Biochemist: This site mixes exposed backbone and small hydrophobic side chains with acidic groups and a lysine. How does a binder cover the greasy parts while satisfying the polar ones? The target is a HicB family antitoxin from a type II toxin-antitoxin system of Lactobacillaceae, and the binder is a nanobody, numbered sequentially along its chain.

The target sequence: MKQDIVTYPVILTEYNDELGHYYVVTSPNIKGLVTDGETITEALFNVKDAIATMLIGIKYPKVQDPRKWRLEKDQQTSWVTVNMTK

The starting nanobody: QVQLQESGGGLVQAGGSLRLSCAASGSTSSIRLMGWYRQAPGKEREFVATIYGPDTIFYADSVKGRFTISRDNAKNTVYLQMNSLKPEDTAVYYCAVGYRLYNVYTTDADYWGQGTQVTVSS

Structural biologist: The structures and the effect of each replacement are computed predictions, not measurements. Initially, the binder's CDR2 loop lies across the target's strands, CDR1 reaches target Asp36 and Glu38, and CDR3 pairs with the backbone of target Gly32 and Val34. Each step edits the best nanobody so far, the reference, and is compared with it.

Biochemist: What does Gly53Arg do in CDR2?

Structural biologist: It is predicted to be helpful and gives a new reference. Glycine only grazes target Leu19 and Tyr22, whereas arginine rests against Leu19, probably using its long aliphatic stem. Binder Pro54 also gains contact with target Tyr22. These gains apparently outweigh binder Arg32 losing target Tyr22 and Glu38, and binder Thr56 losing its hydrogen bond to target Tyr15.

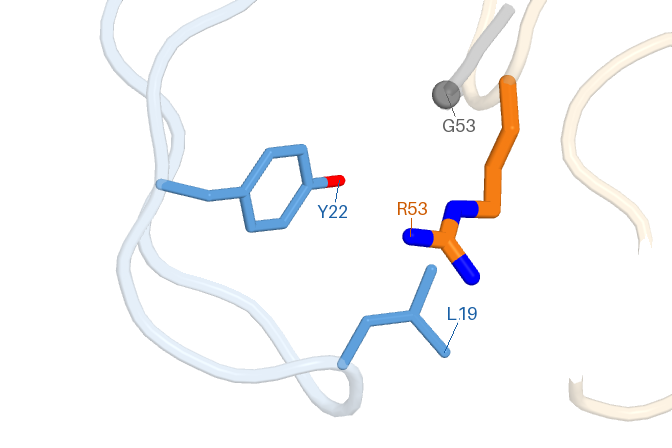
Gly53Arg beside target Leu19 and Tyr22, with the old side chain gray, the new one orange and target residues blue. Only one of the repeated predictions is pictured each time, with dashes for its possible hydrogen bonds; the description keeps to bonds found in a majority of the models.

Biochemist: And Leu101Gly + Tyr102Gly in CDR3?

Structural biologist: This pair is predicted to be helpful, and both glycines are carried forward. Position 101 has little target contact before or after. Position 102 gives up packing against target Ala50 but keeps its backbone hydrogen bond to target Val34. Added flexibility may let the loop settle more comfortably, though no new interaction explains the gain.

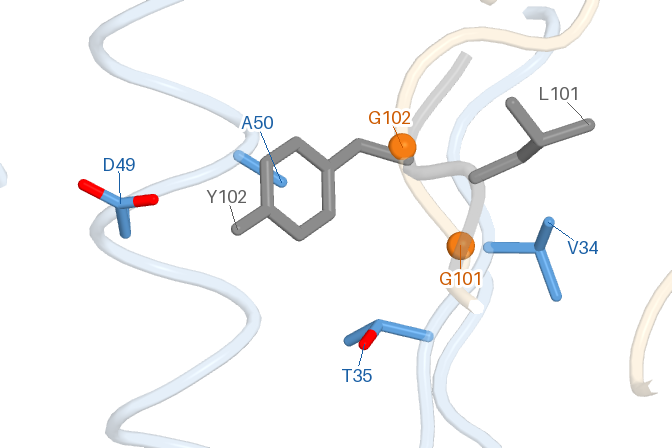
Leu101Gly + Tyr102Gly with target Val34, Thr35, Asp49 and Ala50.

Biochemist: How does Phe58Met + Val104Thr fare, spanning CDR2 and CDR3?

Structural biologist: It is predicted to be harmful, so the reference stays. Methionine covers target Gly32 and Val34, as phenylalanine does. Threonine keeps the backbone bond to Gly32 but exchanges valine's packing for another hydrogen bond. Either the lost flat ring or the cost of desolvating a hydroxyl could be responsible.

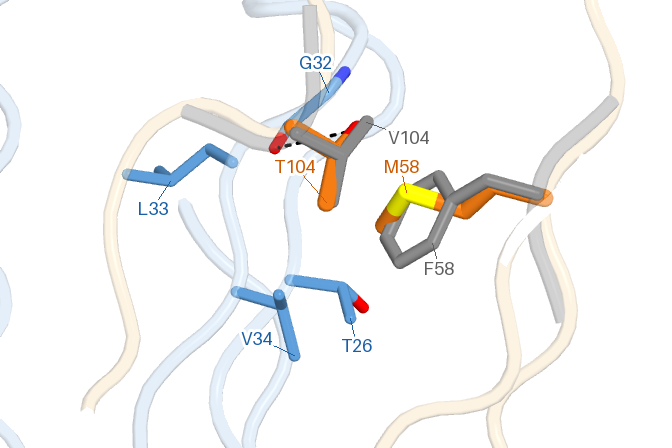
Phe58Met + Val104Thr with target Thr26, Gly32, Leu33 and Val34.

Biochemist: What about Gly102Thr + Tyr105Gln, both in CDR3?

Structural biologist: That step is predicted to be harmful. Position 102 loses its backbone bond to target Val34, perhaps because a branched residue restricts the loop. Glutamine merely brushes target Lys31 and Gly32, where the tyrosine ring lies snugly. Either loss could matter.

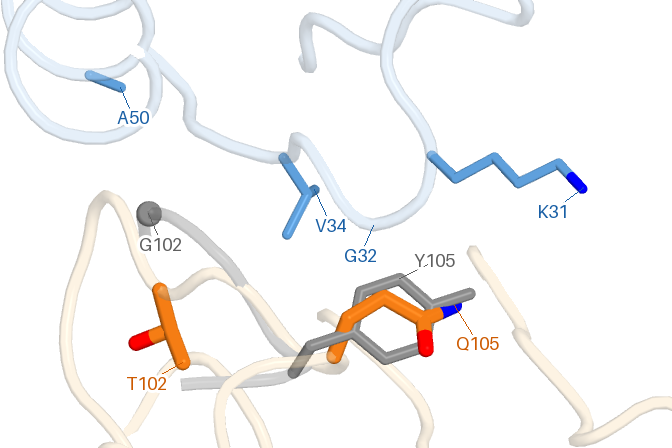
Gly102Thr + Tyr105Gln with target Lys31, Gly32, Val34 and Ala50.

Biochemist: Suppose the pair is Gly101Leu + Tyr105Ser?

Structural biologist: The predicted effect is harmful. Leucine, like glycine, hardly reaches target Val34 and Thr35, while the short serine gives up tyrosine's contacts with target Lys31 and Gly32. That is the visible loss, but leucine could also affect the loop's shape.

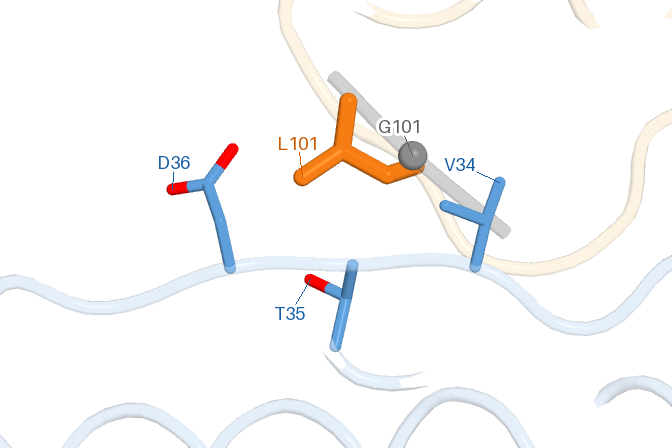
Gly101Leu near target Val34, Thr35 and Asp36.

Biochemist: What happens with Phe58Asn + Gly102Ala?

Structural biologist: Together they are predicted to be very harmful. Alanine preserves the backbone bond to target Val34, but the small, polar asparagine leaves Val34 and only skims target Gly32. Binder Tyr52 also loses target Val24, although binder Thr56 picks up Val34. Lost hydrophobic cover is a plausible cause, without clearing alanine.

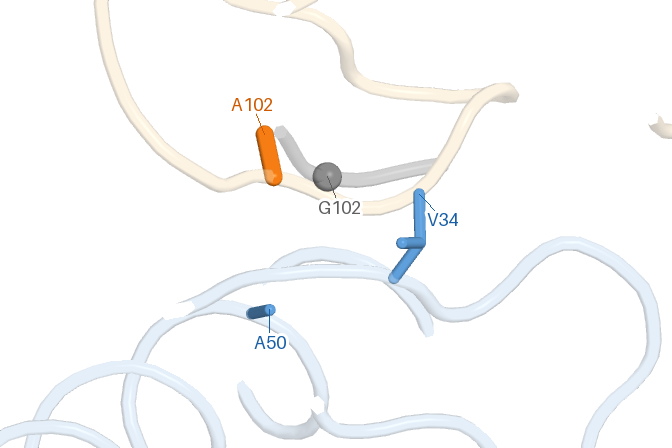
Gly102Ala beside target Val34 and Ala50.

Biochemist: And Phe58Trp + Tyr105Leu?

Structural biologist: This is predicted to be strongly harmful. Tryptophan retains target Gly32 and Val34 and adds Thr26, while leucine retains target Lys31 and Gly32. Elsewhere, binder Arg53 comes away from target Leu19. The bulkier ring may displace CDR2, so an extra local contact need not mean a better overall fit.

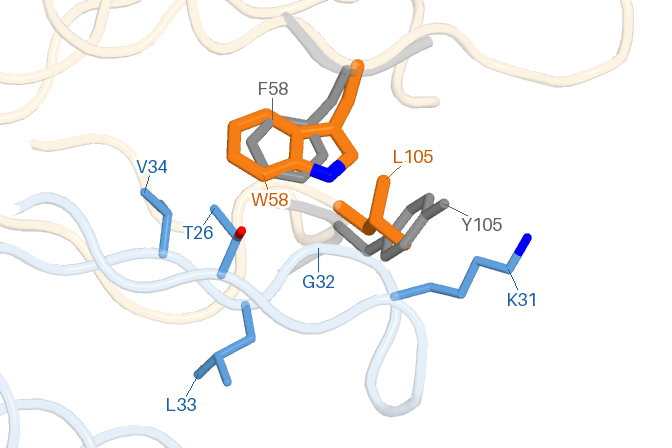
Phe58Trp + Tyr105Leu with target Thr26, Lys31, Gly32 and Val34.

Biochemist: What does the reversal Arg53Gly do alone?

Structural biologist: It is predicted to be very harmful. In this model of the reference, arginine lies against target Leu19 and also forms a salt bridge with target Asp36. Glycine does neither, and binder Pro54 loses target Tyr22. This single replacement isolates the arginine's value, which seems to include supporting its neighbor.

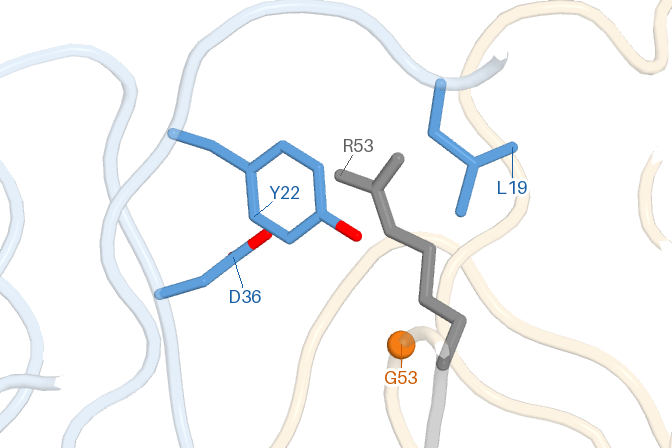
Arg53Gly with target Leu19, Tyr22 and Asp36.

Biochemist: And in combination, as Arg53Gly + Tyr105Arg?

Structural biologist: A large harmful effect is predicted. The same CDR2 contacts disappear, and binder Arg32 regaining target Tyr22 and Glu38 does not compensate. Arginine at 105 loses tyrosine's hold on target Lys31 and Gly32, possibly because it and the lysine repel each other.

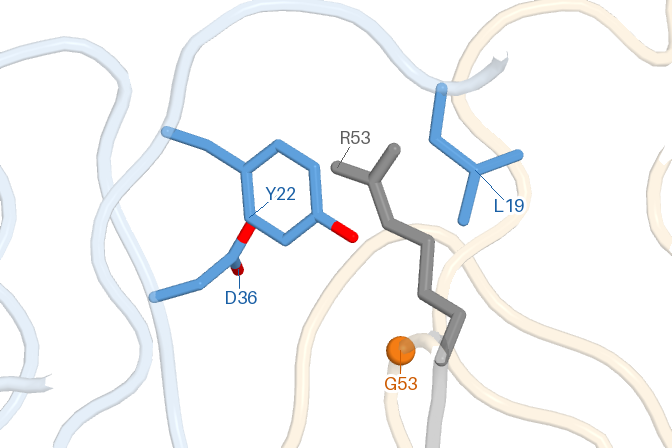
Arg53Gly near target Leu19, Tyr22 and Asp36.

Biochemist: How about Pro54Tyr + Thr56Leu in CDR2?

Structural biologist: These are predicted to be markedly harmful. Proline sits against target Tyr15 and Tyr22, whereas tyrosine meets the target loop at Asp17, Glu18 and Leu19. Position 56 remains peripheral. Binder Arg53 gains packing against target Asp36, but binder Tyr52 and Phe58 lose target Val24 and Gly32, respectively. Proline's compact, rigid ring may keep CDR2 properly seated.

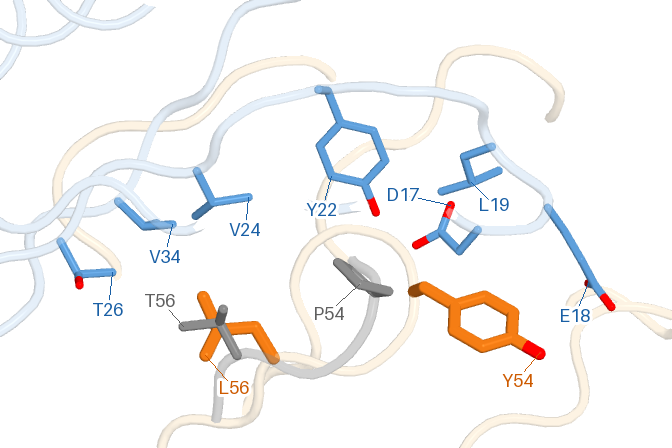
Pro54Tyr + Thr56Leu with target Asp17, Glu18, Leu19, Tyr22 and Val24.

Biochemist: What comes of Tyr52Trp in the same loop?

Structural biologist: It is predicted to be very harmful. Both rings contact target Val24, Val34, Thr35 and Asp36, and both hydrogen-bond to Asp36, so the contacts don't explain it. The larger indole may make the same interactions with poorer geometry.

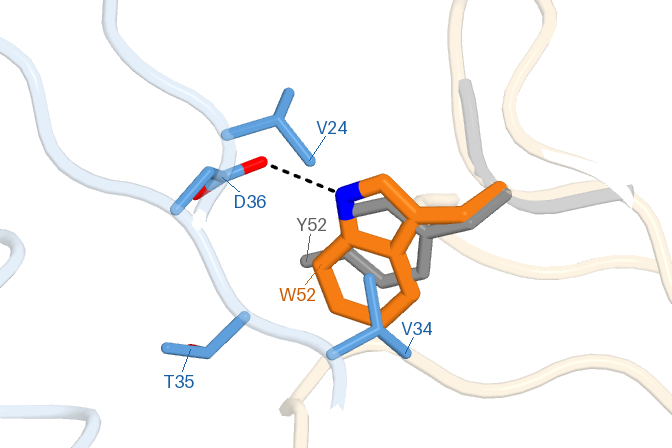
Tyr52Trp against target Val24, Val34, Thr35 and Asp36.

Biochemist: Over in CDR1, what about Arg32Gln?

Structural biologist: That replacement is predicted to be strongly harmful. Arginine presses against target Asp36 and forms a salt bridge with it, while the shorter, neutral glutamine scarcely reaches it. This suggests that the carboxylate favors a partner with both length and positive charge.

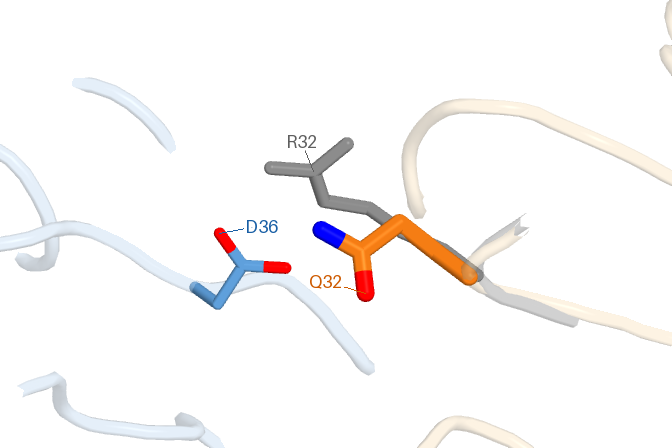
Arg32Gln beside target Asp36.

Biochemist: What does Tyr105Glu + Thr106Ser do in CDR3?

Structural biologist: The pair is predicted to be helpful, and both enter the reference. Glutamate gives up tyrosine's contact with target Gly32 but stays against target Lys31. Opposite charges may help, although no salt bridge appears between them. Neither residue at 106 has a lasting target contact, yet serine could contribute indirectly.

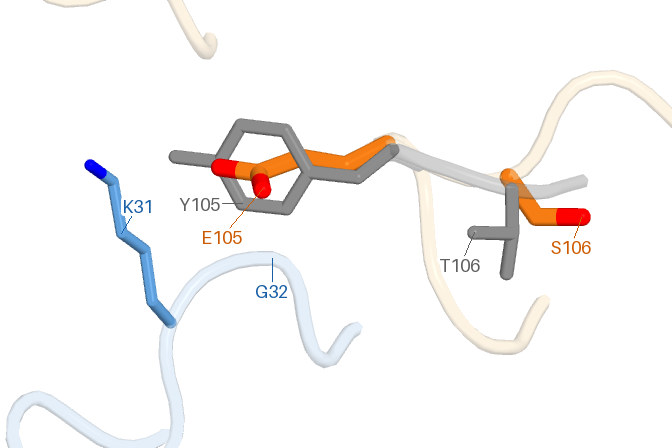
Tyr105Glu + Thr106Ser with target Lys31 and Gly32.

Biochemist: And Arg53Gly + Val104Pro?

Structural biologist: This step is predicted to be severely harmful. In the reference, arginine contacts target Leu19, and valine both touches target Gly32 and bonds to its backbone. The variant cannot be placed reliably on the target, so its contacts are unknown. Proline lacks a backbone amide hydrogen and might disrupt the pairing, compounding the loss of arginine.

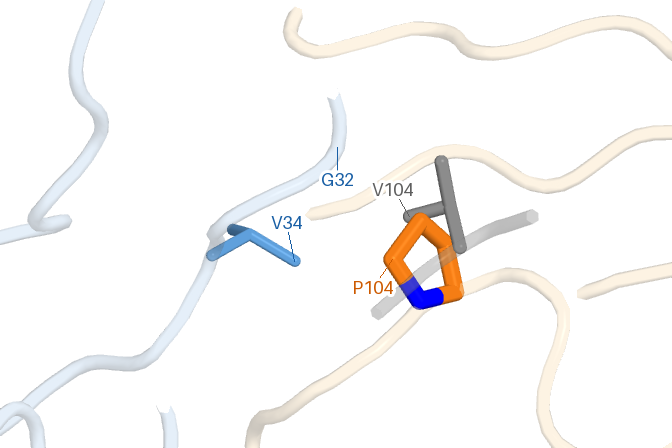
Val104Pro with target Gly32 and Val34.

Biochemist: What about Val104Leu by itself?

Structural biologist: Leucine is predicted to be very harmful. The backbone bond to target Gly32 survives, but packing shifts from Gly32 to target Val34. Valine's shorter, beta-branched shape probably fits better over a glycine, so hydrophobicity alone seems insufficient.

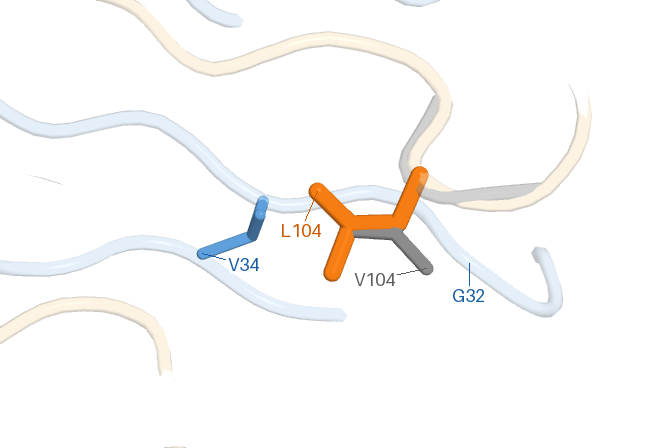
Val104Leu beside target Gly32 and Val34.

Biochemist: How does Asn103Asp + Thr107Asp fare in CDR3?

Structural biologist: It is predicted to be harmless, with no clear gain, so the reference is unchanged. Aspartate lies against target Met54 just as the similarly shaped asparagine does, and position 107 makes no consistent contact either way. The added charges appear to find no new partner.

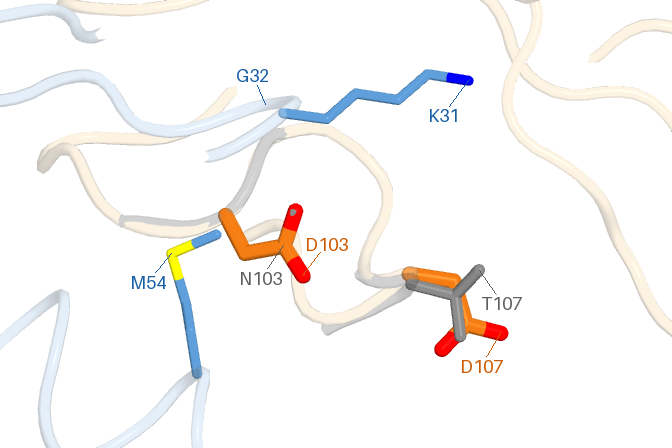
Asn103Asp + Thr107Asp with target Lys31, Gly32 and Met54.

Biochemist: Which design comes out best overall?

Structural biologist: The one carrying Gly53Arg + Leu101Gly + Tyr102Gly + Tyr105Glu + Thr106Ser. It is predicted to be far better than the start, with a confidently modelled interface that also includes a salt bridge from binder framework Asp61 to target Lys31.

Its sequence: QVQLQESGGGLVQAGGSLRLSCAASGSTSSIRLMGWYRQAPGKEREFVATIYRPDTIFYADSVKGRFTISRDNAKNTVYLQMNSLKPEDTAVYYCAVGYRGGNVESTDADYWGQGTQVTVSS

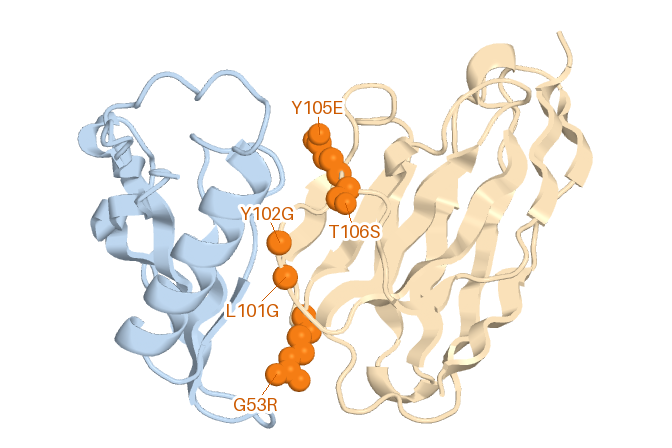
The whole final complex, with the target pale blue, the binder pale orange and side chains that differ from the start as orange spheres.

Biochemist: So what does this target want from a binder?

Structural biologist: The predictions favor arginine at binder position 32 to pair with target Asp36, and another at 53 to lie along target Leu19. Across the strands, they favor binder Tyr52 covering target Val24 and Val34 while bonding to Asp36, binder Pro54 against target Tyr15 and Tyr22, and binder Phe58 over target Gly32 and Val34.

In CDR3, they favor backbone pairing with target Val34 and Gly32, using glycines at 101 and 102 and a compact valine at 104, with glutamate at 105 beside target Lys31. The preferences at 54, 58, 101, 102 and 105 are less certain because they come from paired replacements.

They weigh against removing either arginine, enlarging binder Tyr52 or Val104, and probably exchanging Phe58 or bringing positive charge near target Lys31. Close fit and an intact backbone pairing appear to matter more here than added bulk.